Nanobody mutants against a gammaproteobacterial phosphatase-like domain

The target was the beta-lactamase hydrolase-like protein phosphatase-like domain-containing protein from Gammaproteobacteria.

Target sequence: MLNDHPINVPNLCSPNPDTLACGLPSEQDLKDAAQKGIKTVINLCPVEETPPSEPEAVAQLGMTYINIPIRGPQDLTRDAAKQLAEIMDDCSNHPVLIHCRSANRVGALITLKEYWHEGKSQEEALAVGRRSGLTMLEQGVIEIMRQQPA

Starting nanobody, numbered sequentially along the chain: QVKLEESGGGLVQAGGSLRLSCAASERAVSSASMAWFRQAPGAEREFVAVITSDGGLTYYADSVKGRFTISRDNAKVTVYLQMNNLKREDTAVYFCAVDLFDSLRTRAEDFGYWGQGTQVTVSS

A model of the two together, with the target as the first chain:
């Protein structure tokens, strides 16, 4: 599926056939995503980190644009993870491209979604997160899960 | 664990230039924001400059704008600070720091990893 059709985006990962996790896409990357059938782009960057043209470019390509801003650990909340879960549980939004600047925040939020809202154990959730771009934020995510059990 | 090693500090005359380097021990730091802070004797650590992982966004303290340039080389996992037109008030220990969220955050508490610092002394 999406794993067999690479889009030239930074730090590309695919945790399942209908989901791409990556760093910041260019306008050409967004065009390629649309051509490959992506229906929804979820941006985890706050507005000040987002190219000003991105929301309009996504919309003009016929994709849905959603922003769940994650600036720091205070934004890795149950509510942010719940918002992501609700979007991803809606089959009409798929396939989905989720991005931040380097994919690490994507992996972090996906881990917390799996742990808090999808019934995964800590270990299972981290495995999904690692497939979704989680690297250096892993220890911080472990601490969040420890302090806020599912 | 992430280790950060600063180099390039030293004694320089006012008006001169100096280039600091900071190499990271982990390749994953290439996906994080890197920053420079400085601390003068008796003062709190203050923000100097930050650069995102892709080099696409930078931010500078007002006191150094136009004189200092932050840059990075992700192949070497290294951040640089080019310091021009140095002033005596630039005298400080300069620290490299990493923000794992890869953002433009500027407060010291936003950064999880720190180097040991390199001394910059600007003389008359």
């Amino acid at each position: 599926m999406l794993n067999d059709h690479p889009i030239n985006v930074p730090n590309l990962c695919s945790p399942n056939p209908d989901t791409l996790a990556c760093g910041l896409p260019s306008e050409q990357d967004l065009k390629d995503a649309a051509q490959k059938g992506i229906k929804t782009v979820i941006n985890l960057c706050p507005v000040e980190e987002t190219p000003p043209s991105e929301p309009e470019a996504v919309a003009q390509l016929g994709m849905t644009y959603i922003n769940i801003p994650i600036r720091g650990p205070q934004d890795l909340t149950r509510d942010a993870a719940k918002q992501l879960a609700e979007i991803m549980d809606d089959c009409s939004n798929h396939p989905v491209l989720i991005h931040c600047r380097s994919a690490n925040r994507v992996g972090a939020l996906i881990t917390l979604k799996e742990y808090w809202h999808e019934g995964k154990s800590q270990e299972e959730a981290l495995a999904v997160g690692r497939r979704s771009g989680l690297t250096m934020l892993e220890q911080g995510v472990i601490e969040i899960m420890r302090q806020q059990p599912a | 664990q992430v280790k950060l090693e600063e180099s390039g500090g030293g004694l320089v005359q006012a008006g001169g230039s100096l280039r600091l380097s900071c190499a990271a021990s982990e390749r994953a730091v290439s996906s994080a924001s890197m920053a420079w802070f400085r601390q003068a004797p008796g003062a709190e650590r203050e923000f100097v400059a930050v650069i995102t992982s892709d080099g696409g966004l930078t931010y500078y303290a007002d006191s150094v704008k136009g004189r200092f340039t932050i840059s990075r080389d992700n192949a070497k996992v290294t951040v640089y600070l080019q310091m021009n037109n140095l002033k005596r008030e630039d005298t400080a220990v300069y620290f490299c720091a990493v923000d794992l969220f890869d953002s433009l955050r500027t407060r010291a508490e936003d950064f999880g990893y720190w180097g040991q610092g390199t001394q910059v002394t600007v003389s008359s």

All structures and binding effects here were computed, and would need testing by experiment.

D54→N+F101→N was predicted to bind far worse than the starting nanobody, and gave no reliable complex. Binder D54 in CDR2 had formed a salt bridge with target R101, while F101 in CDR3 had lain against target G72, P73, L76, R105 and L137. Losing either the charge or the ring could have been responsible.

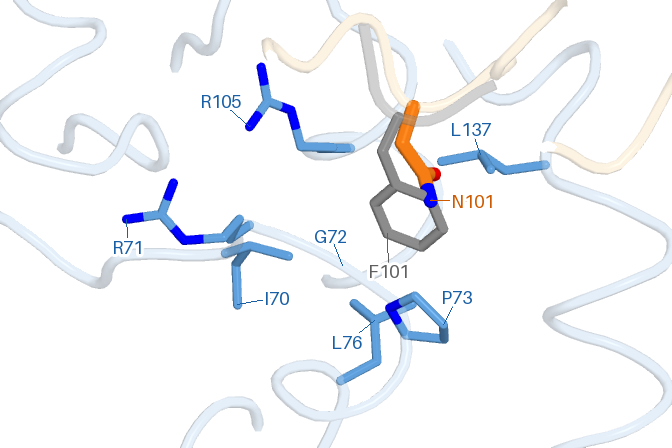
F101→N overlaid on the earlier pose near target P73, L76 and L137, with the old side chain gray, the new one orange and target residues blue. Dashes in these pictures mark polar contacts in a single prediction; only those that persist from model to model count as bonds in the text.

D102→E+L104→D, both in CDR3, was expected to reduce affinity sharply. Binder D102 had touched target R101 and made a backbone hydrogen bond to target R105, whereas L104 only grazed target E49. An acid near E49 might have been repelled, but the mutant could not be placed with confidence.

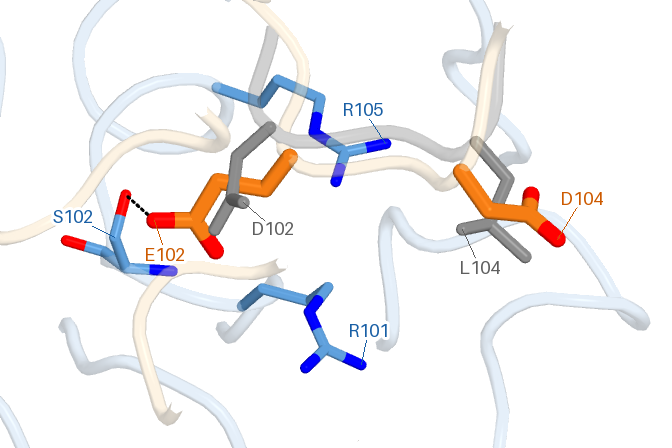
D102→E+L104→D with target R101, S102 and R105.

F101→Y was predicted to bind better and replaced the start as the incumbent. Tyrosine kept the contacts with target G72, P73, L76, R105 and L137, including the backbone hydrogen bond to R105. These unchanged contacts did not explain the benefit of the hydroxyl.

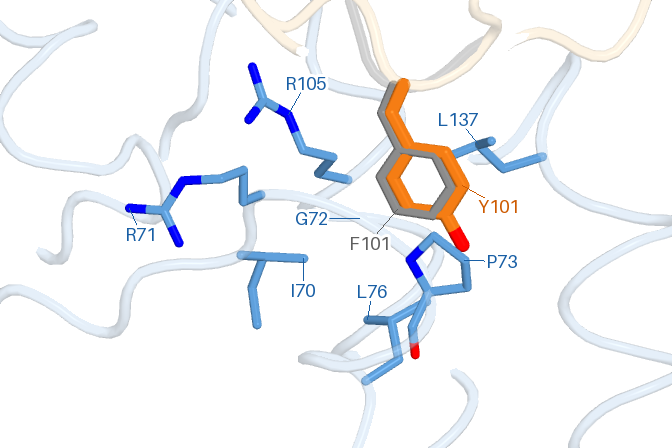
F101→Y among target G72, P73, L76, R105 and L137.

With A28→V+S103→Q, predicted binding was much worse than the incumbent's. Binder A28 in CDR1 had rested on target M136, and S103 in CDR3 had brushed target E49, R71 and R105. Both side chains grew, but no dependable structure emerged to show whether size mattered.

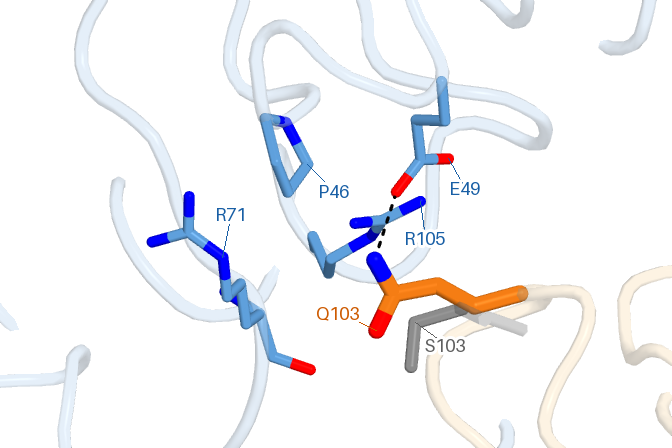
S103→Q with target P46, E49, R71 and R105.

L100→E+R107→S, in CDR3, was expected to enhance affinity, and both mutations were kept. In the incumbent, L100 had touched target M136; E100 reached L137 as well, and binder Y113 also settled against M136. Glutamate's methylene groups can pack on such nonpolar residues despite its charged tip. Binder position 107 made no lasting contact in either form, though its contribution could not be separated.

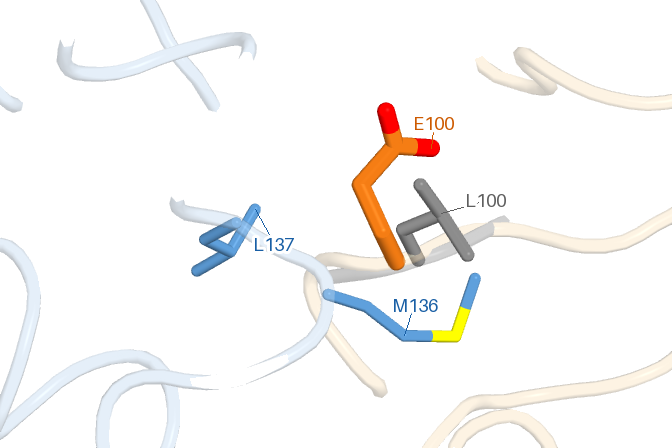
L100→E beside target M136 and L137.

T52→S+S103→Q was predicted to bind worse and was dropped. Binder Q103 gained a hydrogen bond to target E49 and contact with R71, but S52 in CDR2, lacking threonine's methyl, scarcely reached target R101. Binder Y101 traded packing on target I70 and R105 for R71, and D102 lost a hydrogen bond to target S102. The losses apparently outweighed the gains.

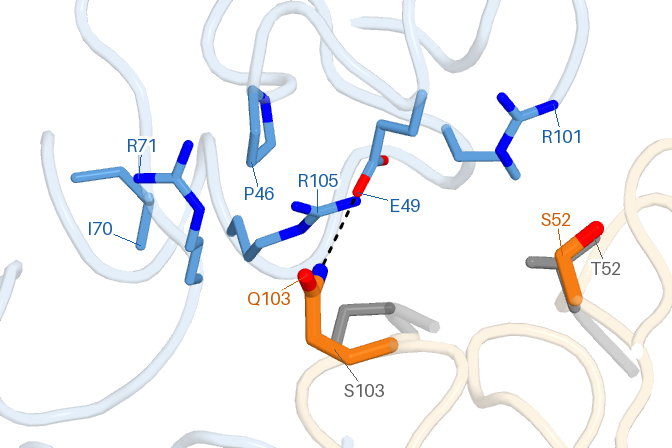
T52→S+S103→Q with target E49, R71 and R101.

For D54→Y+L57→Y+D102→Y+R105→G, a large reduction in affinity was expected, and no credible binding mode was found. Binder D54, L57 and D102 had all flanked target R101, and binder R105 had leaned on target R71. Three bulky rings and two fewer acids probably suited the surroundings of target R101 poorly.

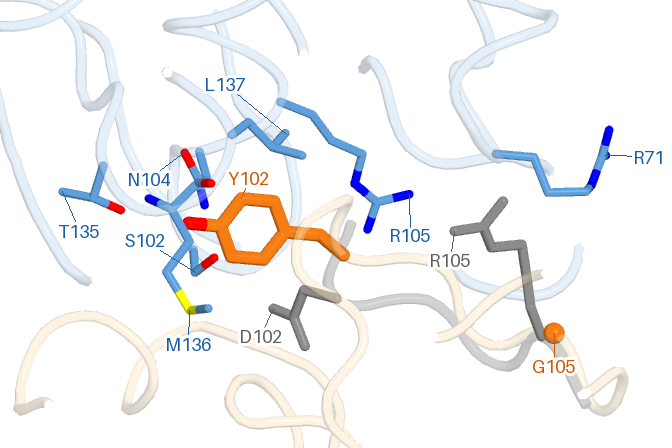
D102→Y+R105→G overlaid on the earlier pose, with target R71, S102 and R105.

A28→V+S31→T+S103→Q+F111→Y was predicted to bind better and became the incumbent. In CDR1, V28 touched target T135 as well as M136. Binder T31 kept its backbone hydrogen bond to target S102, packed against S102, N104 and T135, and hydrogen-bonded to T135. Binder Q103 hydrogen-bonded to target E49 and touched R71, while Y111 made no persistent contact.

Elsewhere, binder R105 exchanged packing on target R71 for a hydrogen bond to its backbone, and binder D102 lost its hydrogen bonds and approached the like-charged target E49. Since the valine and glutamine had fared badly as a pair on an earlier incumbent, the closer fit of T31 plausibly helped, but no mutant isolated it.

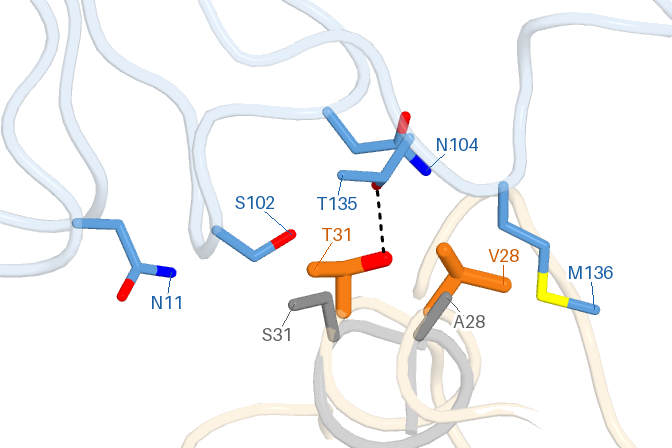
S31→T+A28→V with target S102, N104, T135 and M136.

T31→H+S53→W+D54→W+Q103→E was expected to reduce affinity greatly relative to the new incumbent. The mutations removed the salt bridge to target R101, put large rings where small residues had met target R101 and S102, and set an acid beside target E49. Crowding and repulsion were both plausible, although the complex was too uncertain to tell.

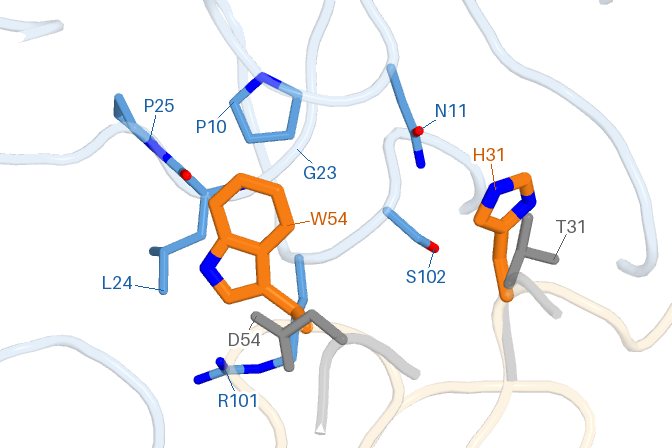
D54→W+T31→H overlaid on the earlier pose near target L24, R101 and S102.

V29→Q+T52→V bound worse in the prediction. Binder V52 still lay against target R101, but Q29 in CDR1 gave up valine's contact with target M136, and binder V28 and T31 both lost hold of target T135. A longer, polar residue at 29 may have loosened that stretch of the loop.

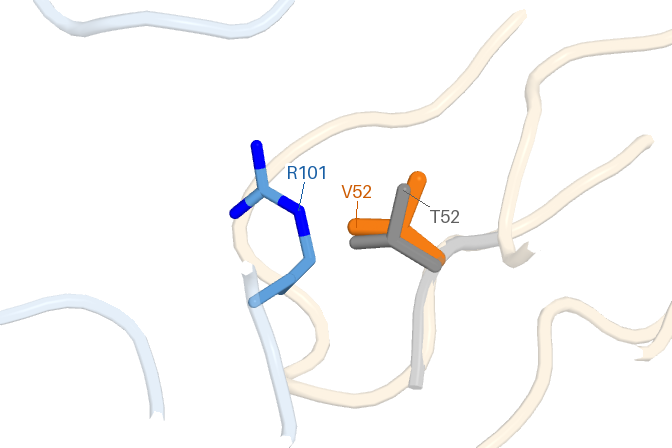
T52→V beside target R101.

V28→I+L57→T+Y101→V+D102→E was predicted to bind far worse. The nanobody shifted: V101 no longer covered target I70 through P73 or L76, T57 left target E49 and R101, and T31 lost its hydrogen bonds. New salt bridges, from binder E102 to target R105 and binder R105 to target E49, evidently did not compensate.

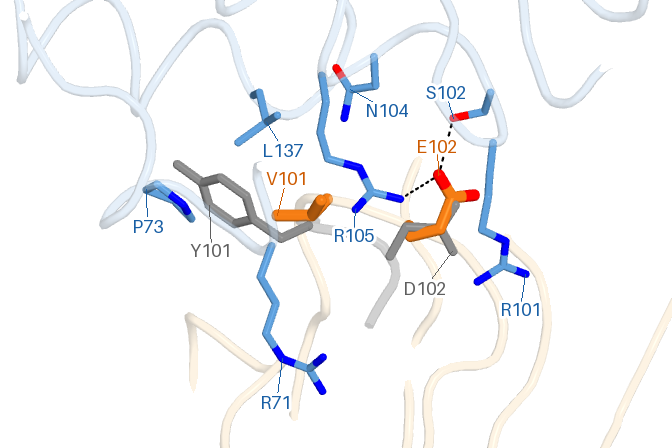
Y101→V+D102→E with target P73, R101, S102 and R105.

L57→I left predicted affinity about unchanged, so the incumbent kept leucine. Isoleucine retained the contact with target R101 but not E49, suggesting that this CDR2 residue's contact with E49 counted for little.

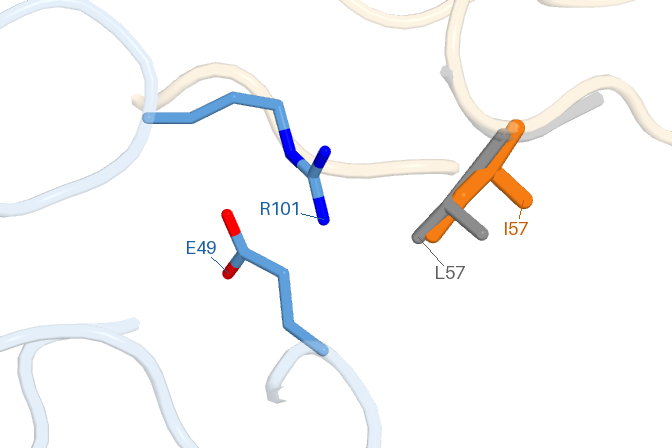
L57→I with target E49 and R101.

E100→Y alone was expected to reduce affinity steeply. Tyrosine still touched target M136 and L137, but binder Y113 came away from M136 and T31 stopped packing against target T135. The ring may have displaced its neighbours, or the lost charge may have mattered.

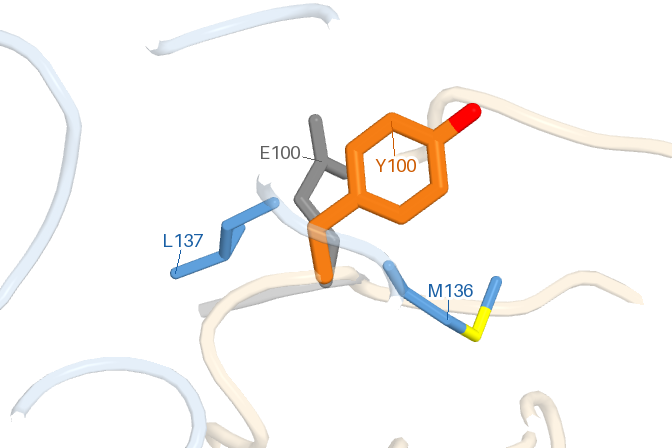
E100→Y beside target M136 and L137.

T31→D+S53→H+D54→L+Y101→W was predicted to bind much worse, with no well-defined complex. Leucine could not replace the salt bridge from binder D54 to target R101, and the fit of T31 at target T135 and of Y101 around target P73 may also have suffered.

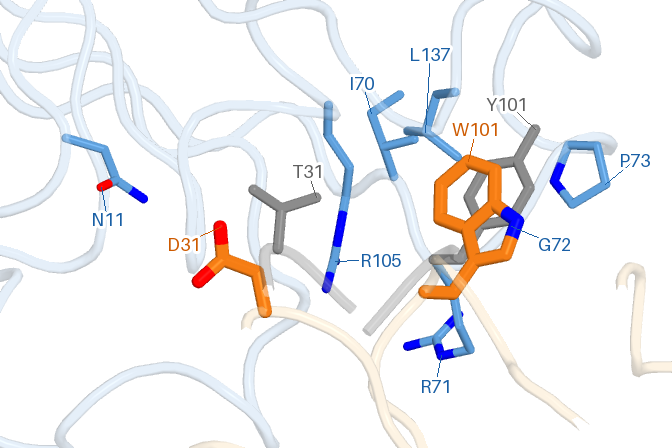
Y101→W+T31→D with target N11, P73, R105 and L137.

A32→V+D102→N+R105→L+Y113→H brought a large drop in expected affinity. Binder A32 had skimmed target M136 and Y113 had rested on it, while binder D102 and R105 had met target R101 and R71, respectively. Without a trustworthy structure, the cause remained open.

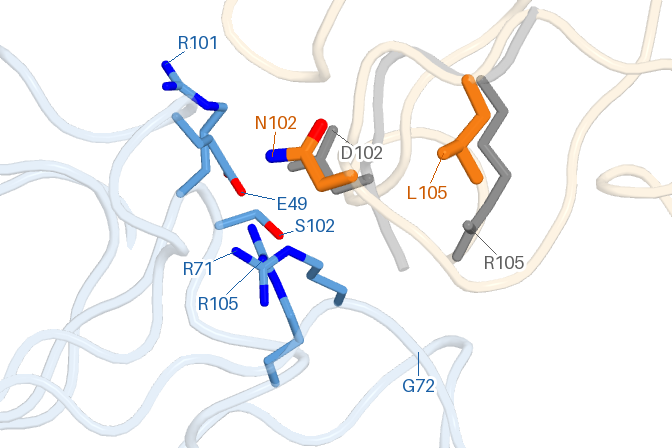
D102→N+R105→L overlaid on the earlier pose near target E49, R71 and R101.

For E100→M+Y101→T, binding was predicted to be far worse, and the nanobody found no convincing position. Binder E100 had adjoined target M136 and L137, and Y101 had spanned target I70 through P73, L76, R105 and L137. Threonine was probably too small to cover that surface.

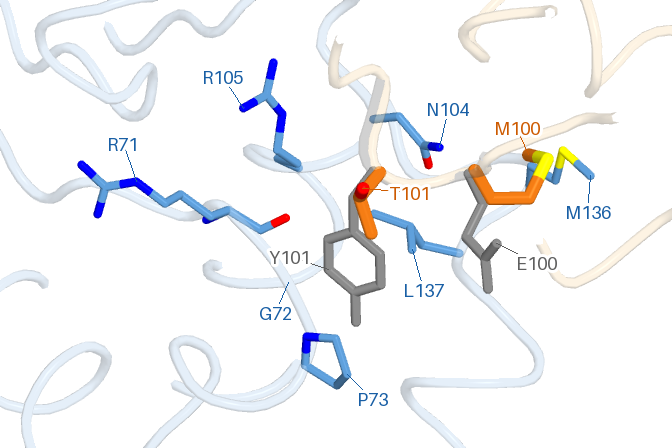
Y101→T+E100→M overlaid on the earlier pose near target P73, M136 and L137.

V98→D+Y101→M was expected to reduce affinity severely. It put a charge where V98 in CDR3 had touched the nonpolar target M136, and swapped the binder's flat Y101 ring for a flexible chain. Either could explain why no reliable complex was obtained.

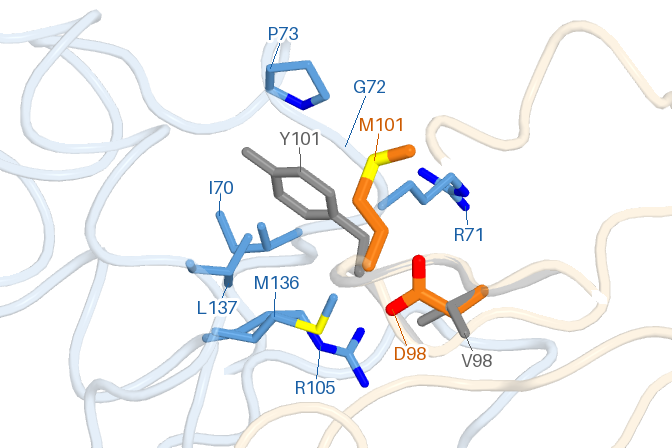
Y101→M+V98→D overlaid on the earlier pose near target P73, R105 and M136.

V28→I+T31→S+S53→D+Y101→W was predicted to bind far worse, leaving the incumbent in place. Binder I28 and D53 made much the same contacts as before, but S31 kept only its backbone hydrogen bond to target S102, and W101 missed target I70 and R71. Target R101 gained a hydrogen bond from binder T52 and a salt bridge from D102, while losing packing from D54. The added polar contacts seemed not to repay the lost fit.

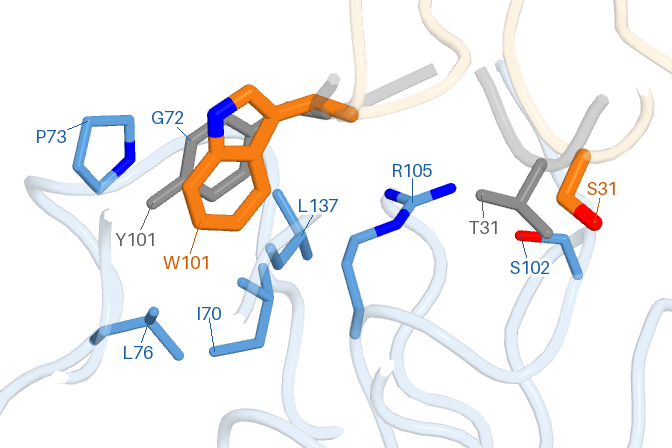
Y101→W+T31→S with target I70, P73, S102 and R105.

The best design overall was A28→V+S31→T+L100→E+F101→Y+S103→Q+R107→S+F111→Y. It had a confidently modelled interface and was predicted to bind far better than the start.

Final sequence: QVKLEESGGGLVQAGGSLRLSCAASERVVSTASMAWFRQAPGAEREFVAVITSDGGLTYYADSVKGRFTISRDNAKVTVYLQMNNLKREDTAVYFCAVDEYDQLRTSAEDYGYWGQGTQVTVSS

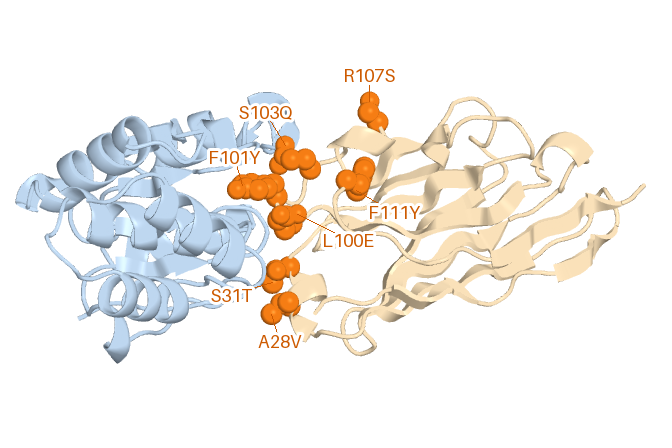
The whole final complex, with the target pale blue, the binder pale orange and side chains that differ from the start as orange spheres.

For this target, the predictions favored tyrosine at binder position 101, lying across target I70 through P73, L76, R105 and L137; this was the only gain traced to a single mutation. Around target R101, they favored an acid at binder position 54, threonine at 52, and leucine or isoleucine at 57. Target M136 was best served by nonpolar contacts from binder V2, V28, V29, V98 and Y113, with E100 alongside. The preferred polar partners were binder T31 for target S102 and T135, Q103 for target E49, and binder R105 for the backbone of target R71, although V28 and Q103 were part of a gain only alongside T31 and Y111.

The predictions argued against tyrosine at binder position 100 and, from combined mutations only, against nonaromatic residues or tryptophan at 101, replacing D54 or D102, and polar residues at 29 or 98. Extra salt bridges did not rescue predicted affinity in mutants that gave up the close fit of binder T31 and Y101.